# Mutating an antibody Fv against a MIP18 family-like protein

The target is a MIP18 family-like domain-containing protein from Chloroflexota.

Target sequence: MTNSELTKTILDALHKVEHPSIAASLLDLGMVRGIEINEEGKVDLTLVIPFPAIPEQIRTHMINSLAQAAKAVGGEIVSVQVEVMNDEEKQTFMVKEQANWRG

Starting Fv, numbered sequentially along each chain: VH: EVQLVESGGGLVKPGGSLRLSCAASGFTISDRFMNWVRQAPGKGLEWVGRILPKKYGSPTDYAAPVKGRFTISRDDSKNTLYLQMNSLKSEDTAVYYCTTDDEENEDKYNFAYWGQGTLVTVSS VL: QSVLTQPPSVSGAPGQRVTISCTGSSSIIRSFLSVYWYQQLPGTAPKLIIYGNDKRPSGVPDRFSASKSGPSASLAITGLQAEDEADYYCQSLFFGSSLLTVFGTGTKVTVL

Structure prediction before any mutation:
């Protein structure tokens, strides 16, 4: 597998990780940005949360889901930064949340 | 040694307003997640809303039945939490508790400390 | 919207084991949010007895235990005693653009 193919395979795997409550992926909701993947499949990314101080169990679950998805295809997440959504990101998230509510 | 003491409950007519206070001691309320929880007579617990610590800009969240009618605020100099209740309805009749988390727990969305509550009766 | 359902009542004789279920939609429980349990003795404020799905605060007897599996959580009381007669509530969270707190419908425990 070429480095370009590995990068695409890891990105595709990350894109399949679903939100725990909303019927959409974390990436589609704008909850992940700044994905950097090196030639060895080491991944840095930023988890973007809709409000500060989310429960630790939710944060850990989302990070572990992303990590498992990357690992399954030869990647490894080595760094996760956590940031709070800006107003534009929050508005986009709310529109997608409403459209994809699973209950 | 955490203590929470609610006050300001009483009888009020529908459409009226009332402000509840919660005096806190043993901790600094601007550092904690502060909540209001209510319980109608003979009924279960219902979360009303919360205010987050000052370091996050003190954002508030409300349960749907009270959103737009109730406002949570804090006076840090008095170490006191407030609940301003407007446009009161009979279904707002309840004992109102203020609550906070246990600072030592890993998450802040538990209700480790409770006051004894103050009764609000909305009746014509 | 989100509802945590508990049986209205359960009963047991002293020394027996009772369990209280707490069931919600998969979005509440399956999202791995912590489940909390509260005991409310008659005429008193509620008291936290379980946090983080299965952890007891200091001073809560180990005859209280809890677990969570999928959309369901359970509180167990073993060695049932007269002072355990109370109302019990589960609590969890709904995670979206904001974080909402949801209480269960409540269960009265009667000691026979």
């Amino acid at each position: 597998m070429t480095n370009s193919e590995l990068t695409k395979t890891i990105l595709d795997a990350l894109h399949k990780v679903e939100h725990p409550s909303i019927a959409a992926s974390l990436l589609d909701l704008g909850m992940v940005r700044g994905i950097e993947i090196n030639e060895e499949g080491k991944v840095d990314l930023t988890l973007v949360i809709p409000f500060p101080a989310i429960p630790e169990q939710i944060r850990t679950h989302m990070i572990n889901s992303l990590a498992q998805a990357a690992k399954a295809v030869g990647g490894e997440i080595v760094s996760v930064q956590v940031e709070v959504m800006n107003d534009e990101e929050k508005q986009t998230f709310m529109v997608k949340e409403q459209a994809n509510w699973r209950g | 040694e955490v203590q929470l003491v609610e006050s300001g409950g009483g009888l009020v007519k529908p459409g009226g307003s009332l402000r509840l206070s919660c005096a806190a001691s043993g901790f600094t309320i601007s550092d904690r997640f502060m909540n209001w929880v209510r319980q109608a007579p003979g009924k279960g617990l219902e979360w009303v809303g919360r205010i987050l610590p000052k370091k996050y800009g003190s954002p508030t969240d409300y349960a749907a039945p009270v959103k737009g009618r109730f406002t949570i605020s804090r006076d840090d100099s008095k170490n006191t939490l407030y609940l301003q209740m407007n446009s009161l309805k009979s279904e707002d009749t309840a004992v109102y508790y203020c609550t906070t988390d246990d600072e030592e727990n890993e998450d802040k969305y538990n209700f480790a400390y409770w006051g004894q509550g103050t009764l609000v009766t909305v009746s014509s | 919207q989100s509802v945590l359902t508990q049986p209205p009542s359960v009963s047991g004789a002293p020394g027996q084991r009772v369990t209280i279920s707490c069931t919600g939609s998969s979005s509440i429980i399956r999202s791995f949010l912590s489940v909390y349990w509260y005991q409310q003795l008659p005429g008193t404020a509620p008291k936290l007895i379980i946090y983080g799905n299965d952890k007891r605060p200091s001073g809560v007897p180990d005859r209280f235990s809890a677990s969570k599996s999928g959309p369901s959580a359970s509180l167990a009381i073993t060695g049932l005693q007269a002072e355990d007669e109370a109302d019990y509530y589960c609590q969890s969270l709904f995670f979206g653009s904001s974080l909402l707190t949801v209480f269960g419908t409540g269960t009265k425990v009667t000691v026979l």

All structures and binding outcomes here are computed predictions, not measurements.

## 1. Light Leu33 and Phe95

Predicted engagement of the target wanes when light leucine 33 goes to glycine and light phenylalanine 95 to leucine. Leu33, in CDR-L1, rests against target Ile58, which glycine only grazes. Phe95, in CDR-L3, nestles among target His19, Met31, Pro50, Phe51, Ile54, Ile58 and Met62. Leucine adds contact with target Pro20 but loses Met31, Pro50 and Ile58. Both mutations remove nonpolar bulk, so either could be responsible.

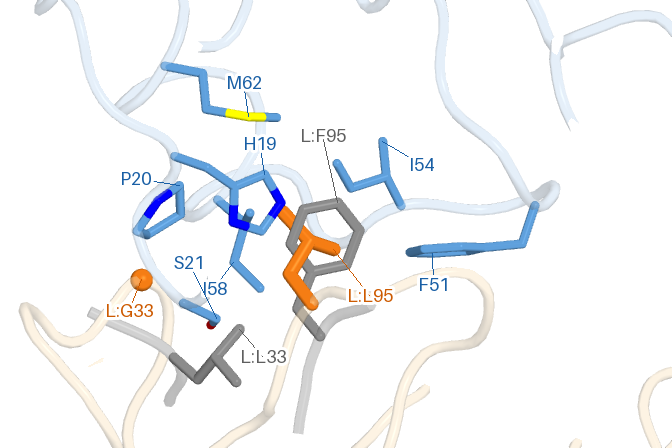
Light leucine 33 to glycine and phenylalanine 95 to leucine near target His19, Phe51 and Ile58, with old side chains gray, new ones orange and target residues blue. In every panel, a dashed line is a polar contact in that particular model; the description keeps to bonds found in a majority of the models.

## 2. Heavy Asp107

All told, the heavy aspartate 107 to glutamate mutant is predicted to bind about as well as the incumbent. Either acid at this CDR-H3 position merely brushes target Gln57, so the extra length appears to add little.

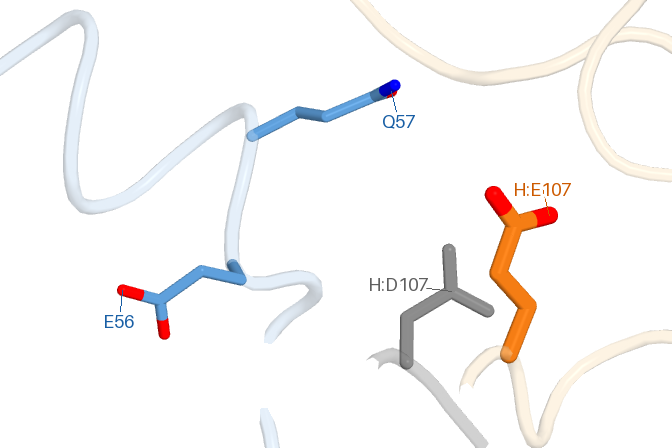
Heavy aspartate 107 to glutamate, with target Glu56 and Gln57.

## 3. Heavy Tyr109

When you change heavy tyrosine 109 to leucine, predicted affinity rises. This CDR-H3 tyrosine lies against target Pro55 and hydrogen-bonds to the backbone of target Ala53. Leucine gives up the bond and keeps the proline contact. A smaller aliphatic group may fit better here, though the contacts alone do not explain the gain. This mutant becomes the incumbent.

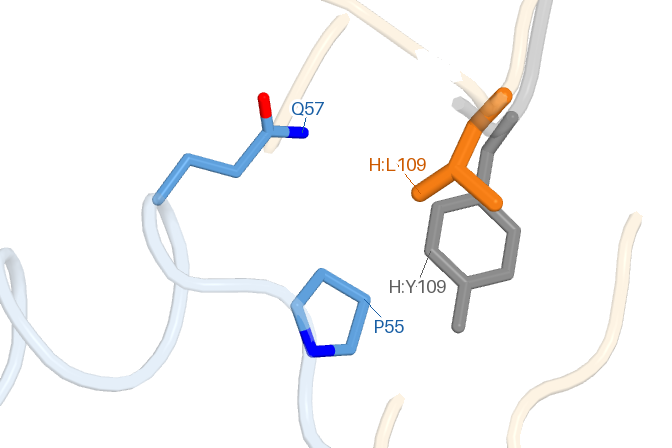
Heavy tyrosine 109 to leucine near target Pro55 and Gln57, with the old binder laid onto the new pose.

## 4. Heavy Asp107 and light Phe95

With heavy aspartate 107 changed to proline and light phenylalanine 95 to tyrosine, the modelled binder falls far short of the incumbent. It cannot be placed reliably on the target, so its contacts are unknown. Tyrosine might push a hydroxyl into the largely nonpolar surroundings of Phe95, or proline might distort CDR-H3; the pair leaves the cause open.

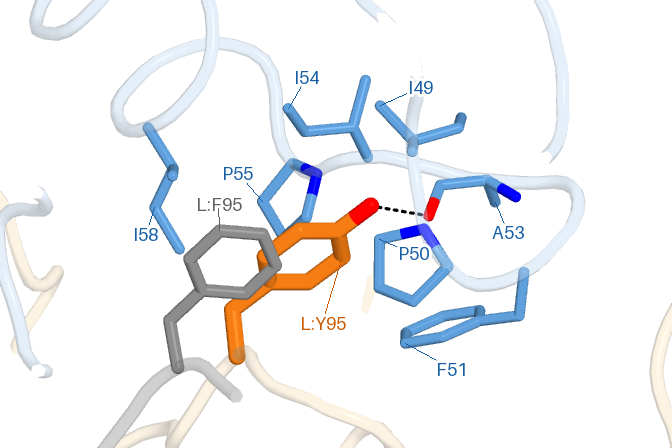
Light phenylalanine 95 to tyrosine, with target Pro50, Phe51, Ile54 and Ile58.

## 5. Light Arg30

Computed engagement drops sharply for the light arginine 30 to tyrosine mutant. From CDR-L1, arginine forms a salt bridge with target Glu18 and lies against target Ile22 and Ala23. Uncharged tyrosine makes no lasting contact. Light Leu33 also loses target Pro20, and light Phe95 loses target Pro50, suggesting that the arginine helps seat both loops.

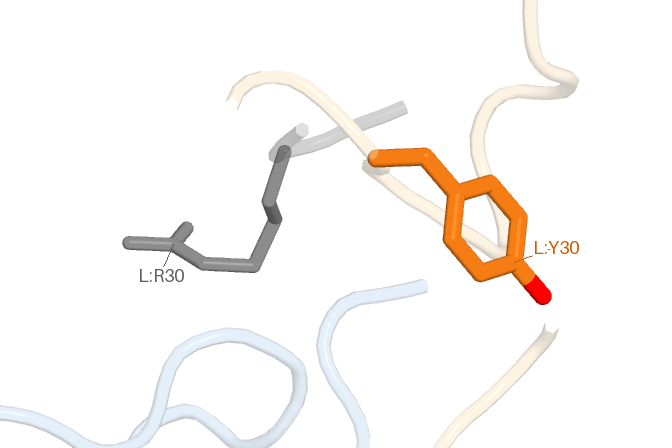
Light arginine 30 to tyrosine, with the old binder laid onto the new pose and no target residue close enough to draw.

## 6. Light Leu33 and Phe94

Overall, the mutant with light leucine 33 to isoleucine and light phenylalanine 94 to tyrosine is predicted to bind more strongly. Isoleucine keeps the incumbent's contacts with target Pro20, Ile58 and His61. In CDR-L3, tyrosine stays against target Ser21 and Trp101, leaves Ile22, and gains a hydrogen bond to Glu97, a natural partner for its hydroxyl.

Elsewhere, heavy Asp107 now hydrogen-bonds to target Gln57, light Arg30 forms a backbone hydrogen bond with target Pro20, and light Leu93 reaches target Ile58. The tyrosine's new bond is a plausible contributor, but neither mutation is tested alone. Both are carried forward.

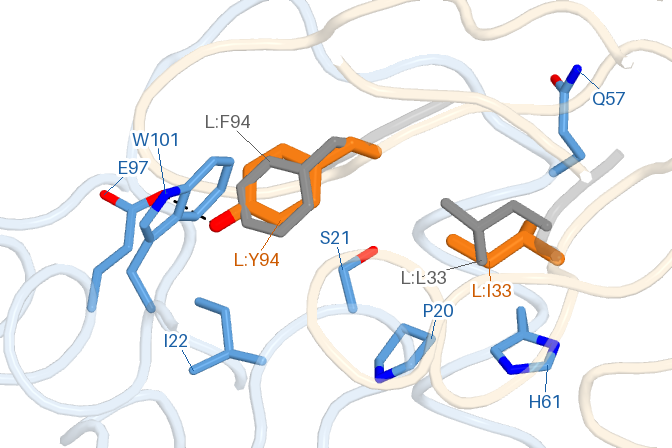
Light leucine 33 to isoleucine and phenylalanine 94 to tyrosine, with target Pro20, His61, Glu97 and Trp101.

## 7. Light Arg30

When you change light arginine 30 to glycine, predicted affinity falls. The salt bridge to target Glu18 disappears, along with the backbone bond to Pro20 and the packing along Ser21 to Ala23. Light Phe32 picks up target Pro20 and His61, but light Ile28, Ser31 and Ile33 all lose contacts. As with tyrosine, removing the arginine seems to unsettle CDR-L1.

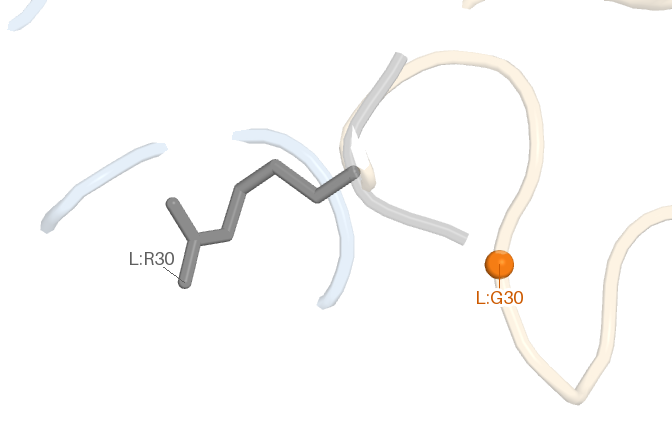
Light arginine 30 to glycine, with the old binder laid onto the new pose and no target residue within drawing range.

## 8. Heavy Glu106

With heavy glutamate 106 changed to aspartate, the modelled binder appears to match the incumbent. This CDR-H3 glutamate has no stable partner on the target, and aspartate only skims target Gln57. Shortening so peripheral a side chain probably changes little.

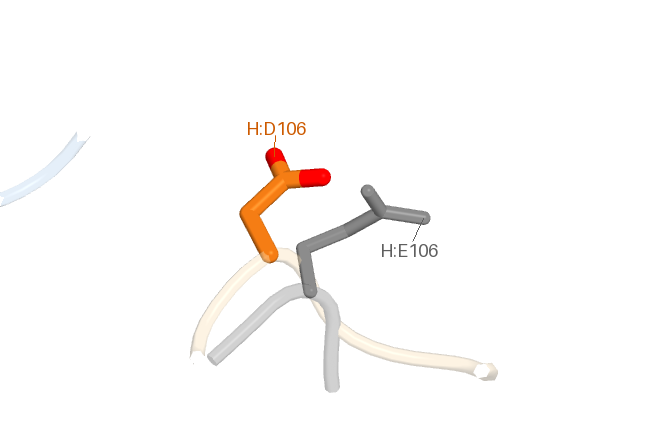
Heavy glutamate 106 to aspartate, with no target residue near enough to show.

## 9. Light Arg30

Predicted engagement weakens when light arginine 30 to tyrosine is tried on the current incumbent. Tyrosine just grazes target Pro20 and cannot replace the salt bridge to Glu18. Light Phe32 gains target His61, but light Ile28 loses target Trp101, and light Ile33 loses target Pro20 and Ile58. Since both tyrosine and glycine fall short, arginine's charge and flexible reach probably matter more than bulk.

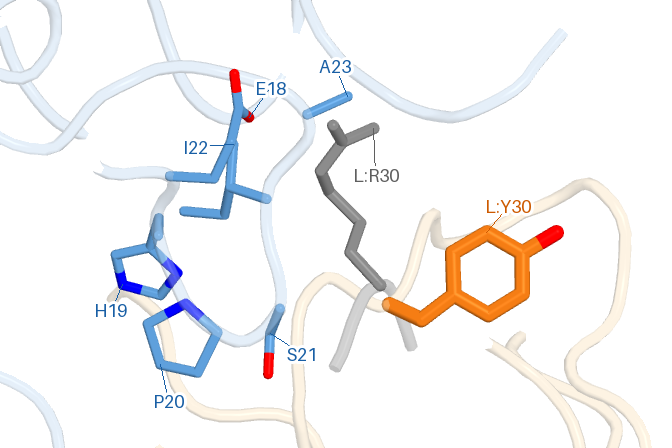
Light arginine 30 to tyrosine beside target Glu18 through Ala23.

## 10. Light Ile28 and Tyr94

All told, the mutant with light isoleucine 28 to alanine and light tyrosine 94 to glutamate is expected to bind far more weakly. Both original side chains lean on target Trp101, and the mutant yields no trustworthy arrangement on the target. Alanine offers less nonpolar surface, while glutamate would replace a hydrogen bond to target Glu97 with a like charge. Either could contribute.

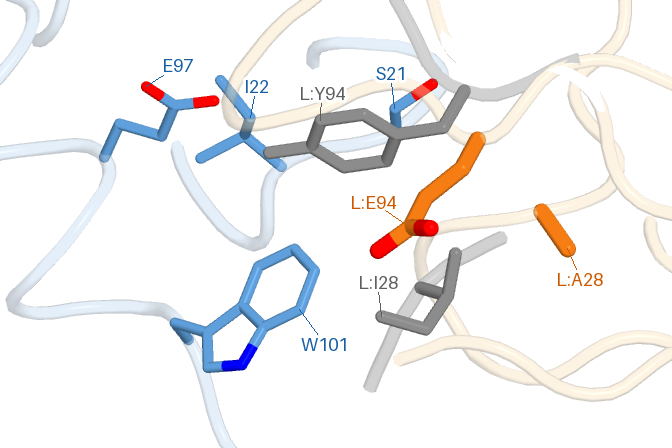
Light isoleucine 28 to alanine and tyrosine 94 to glutamate, laid onto the earlier pose near target Glu97 and Trp101.

## 11. Light Ser98

When you change light serine 98 to phenylalanine, predicted affinity holds about level. Both residues sit at the edge of contact with target Phe51, so the ring seems to find little to stack against from this part of CDR-L3. Light Ile28 loses target Trp101 without evident cost. The incumbent stays.

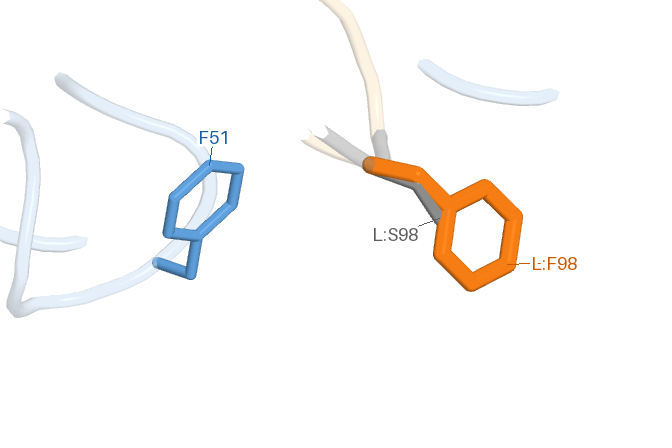
Light serine 98 to phenylalanine, with target Phe51.

## 12. Heavy Leu109 and light Ser97

With heavy leucine 109 returned to tyrosine and light serine 97 changed to asparagine, the modelled binder trails the incumbent by a wide margin. Tyrosine still meets target Pro55. In CDR-L3, asparagine keeps serine's packing on target Phe93 and Met94 and its backbone hydrogen bond with Glu97, but loses the additional bond to that glutamate. Heavy Phe33 also parts from target Pro55, and light Leu93 and Leu99 from target Ile58. The reversal undoes an earlier gain, so asparagine cannot take all the blame.

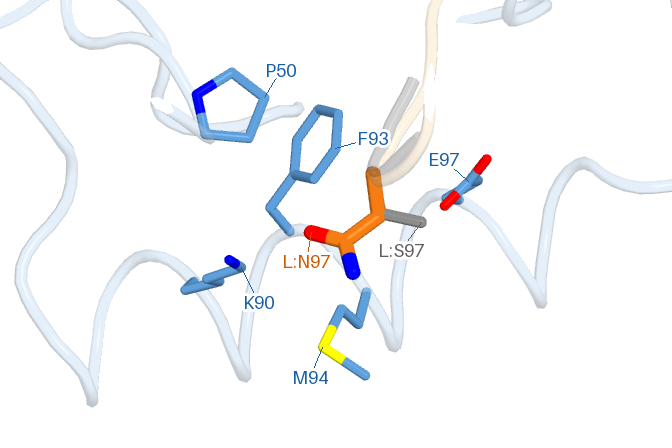
Light serine 97 to asparagine, with target Phe93, Met94 and Glu97.

## 13. Light Ser97

Computed engagement declines steeply for the light serine 97 to lysine mutant. A positive charge might seem to suit target Glu97, yet no dependable complex emerges. Serine fits against the target helix bearing Phe93 and Met94, where lysine may be too long, and target Lys90 could repel it. A need for a small hydrogen-bonding residue would fit the asparagine result too.

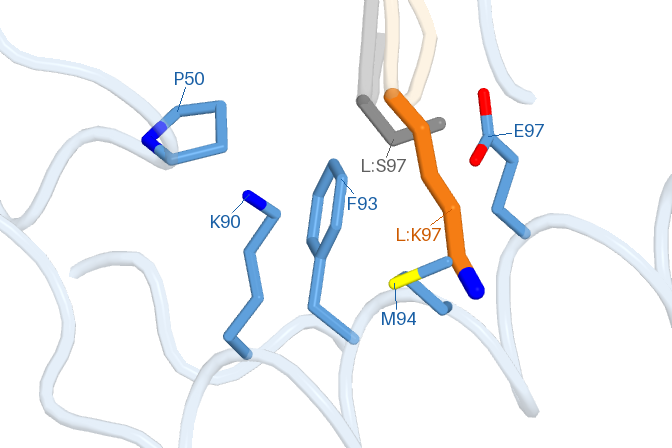
Light serine 97 to lysine, laid onto the earlier pose near target Lys90, Phe93, Met94 and Glu97.

## 14. Heavy Asp107 and light Phe95

On balance, the mutant with heavy aspartate 107 to glycine and light phenylalanine 95 to valine is predicted to bind more weakly. Glycine forfeits the hydrogen bond to target Gln57. Valine forms backbone bonds with target His19 and Ser21, but retains only Ile58 from the ring's broad packing. Heavy Tyr56 gains target Pro52, while light Leu99 loses target Ile58. Both mutations shed interactions, and their effects cannot be separated.

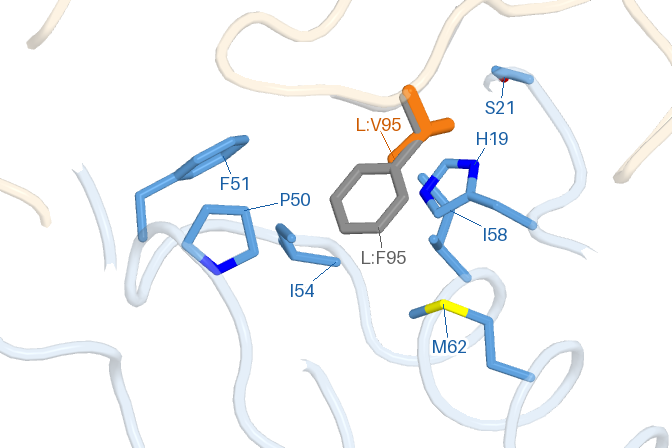
Light phenylalanine 95 to valine, with target His19, Phe51, Ile58 and Met62.

## 15. Light Ser31 and Phe95

When you change light serine 31 to phenylalanine and light phenylalanine 95 to alanine, predicted affinity drops. Position 31, in CDR-L1, keeps its backbone hydrogen bond to target Pro20. Alanine, like valine, bonds to target His19 and Ser21 through backbone but packs only against Ile58, and light Leu99 again loses that isoleucine. A methyl group probably leaves much of the ring's space empty.

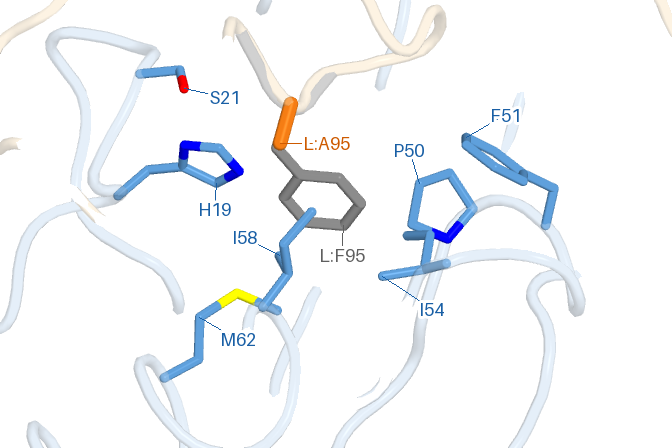
Light phenylalanine 95 to alanine, with target His19, Phe51, Ile58 and Met62.

## 16. Light Ser31

With light serine 31 to phenylalanine alone, the modelled binder appears to equal the incumbent. The bond to target Pro20 joins backbone to backbone, so it survives the new side chain, and light Ile33 adds contact with target Gln57. This points to alanine 95 as the likely cause of the previous mutant's decline. The incumbent is retained.

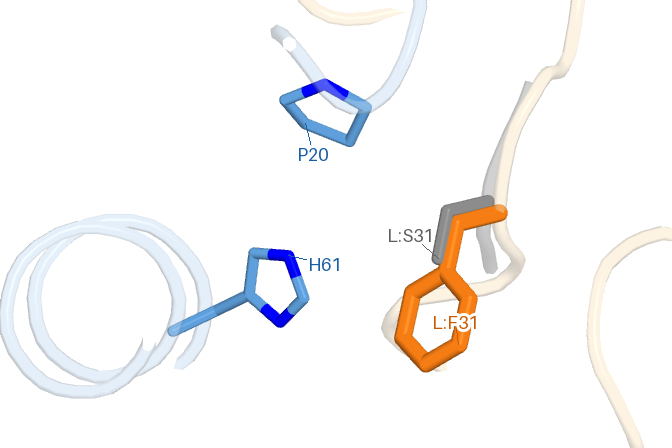
Light serine 31 to phenylalanine, with target Pro20 and His61.

## The resulting design

The best design is mutant 6, carrying heavy tyrosine 109 to leucine, light leucine 33 to isoleucine and light phenylalanine 94 to tyrosine. It is predicted to bind far better than the starting Fv, with moderate confidence in the modelled interface.

Final sequence: VH: EVQLVESGGGLVKPGGSLRLSCAASGFTISDRFMNWVRQAPGKGLEWVGRILPKKYGSPTDYAAPVKGRFTISRDDSKNTLYLQMNSLKSEDTAVYYCTTDDEENEDKLNFAYWGQGTLVTVSS VL: QSVLTQPPSVSGAPGQRVTISCTGSSSIIRSFISVYWYQQLPGTAPKLIIYGNDKRPSGVPDRFSASKSGPSASLAITGLQAEDEADYYCQSLYFGSSLLTVFGTGTKVTVL

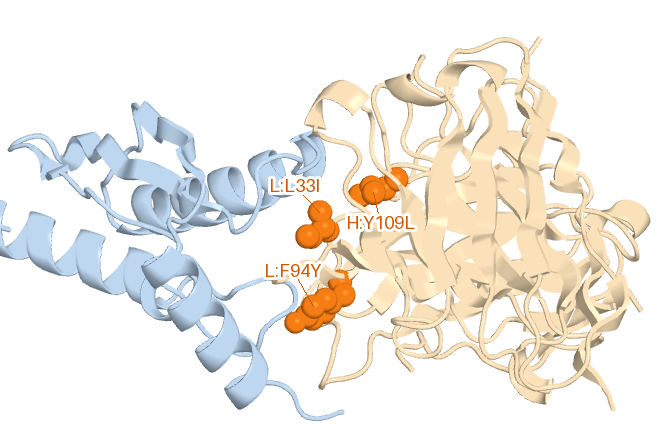
The final complex, with the target pale blue, the binder pale orange and side chains that differ from the start as orange spheres.

## What this target wants

The predictions favor an interface carried mainly by the light chain. Phenylalanine at light 95 fills the largely nonpolar site around target Phe51, Ile54, Ile58 and Met62. Arginine at light 30 pairs with target Glu18, and a small serine at light 97 hydrogen-bonds to target Glu97. Tyrosine at light 94, meeting target Glu97 and Trp101, is favored together with isoleucine at light 33, against target Pro20, Ile58 and His61. On the heavy chain, leucine is preferred to tyrosine at 109, beside target Pro55.

The same predictions argue against shrinking light Phe95, replacing light Arg30 or crowding light 97. A hydroxyl at light 95 and an acid at light 94 are also suspect, though each appears only alongside another mutation. Swapping one acid for the other at heavy 106 or 107, or adding a ring at light 31 or 98, brings no predicted benefit.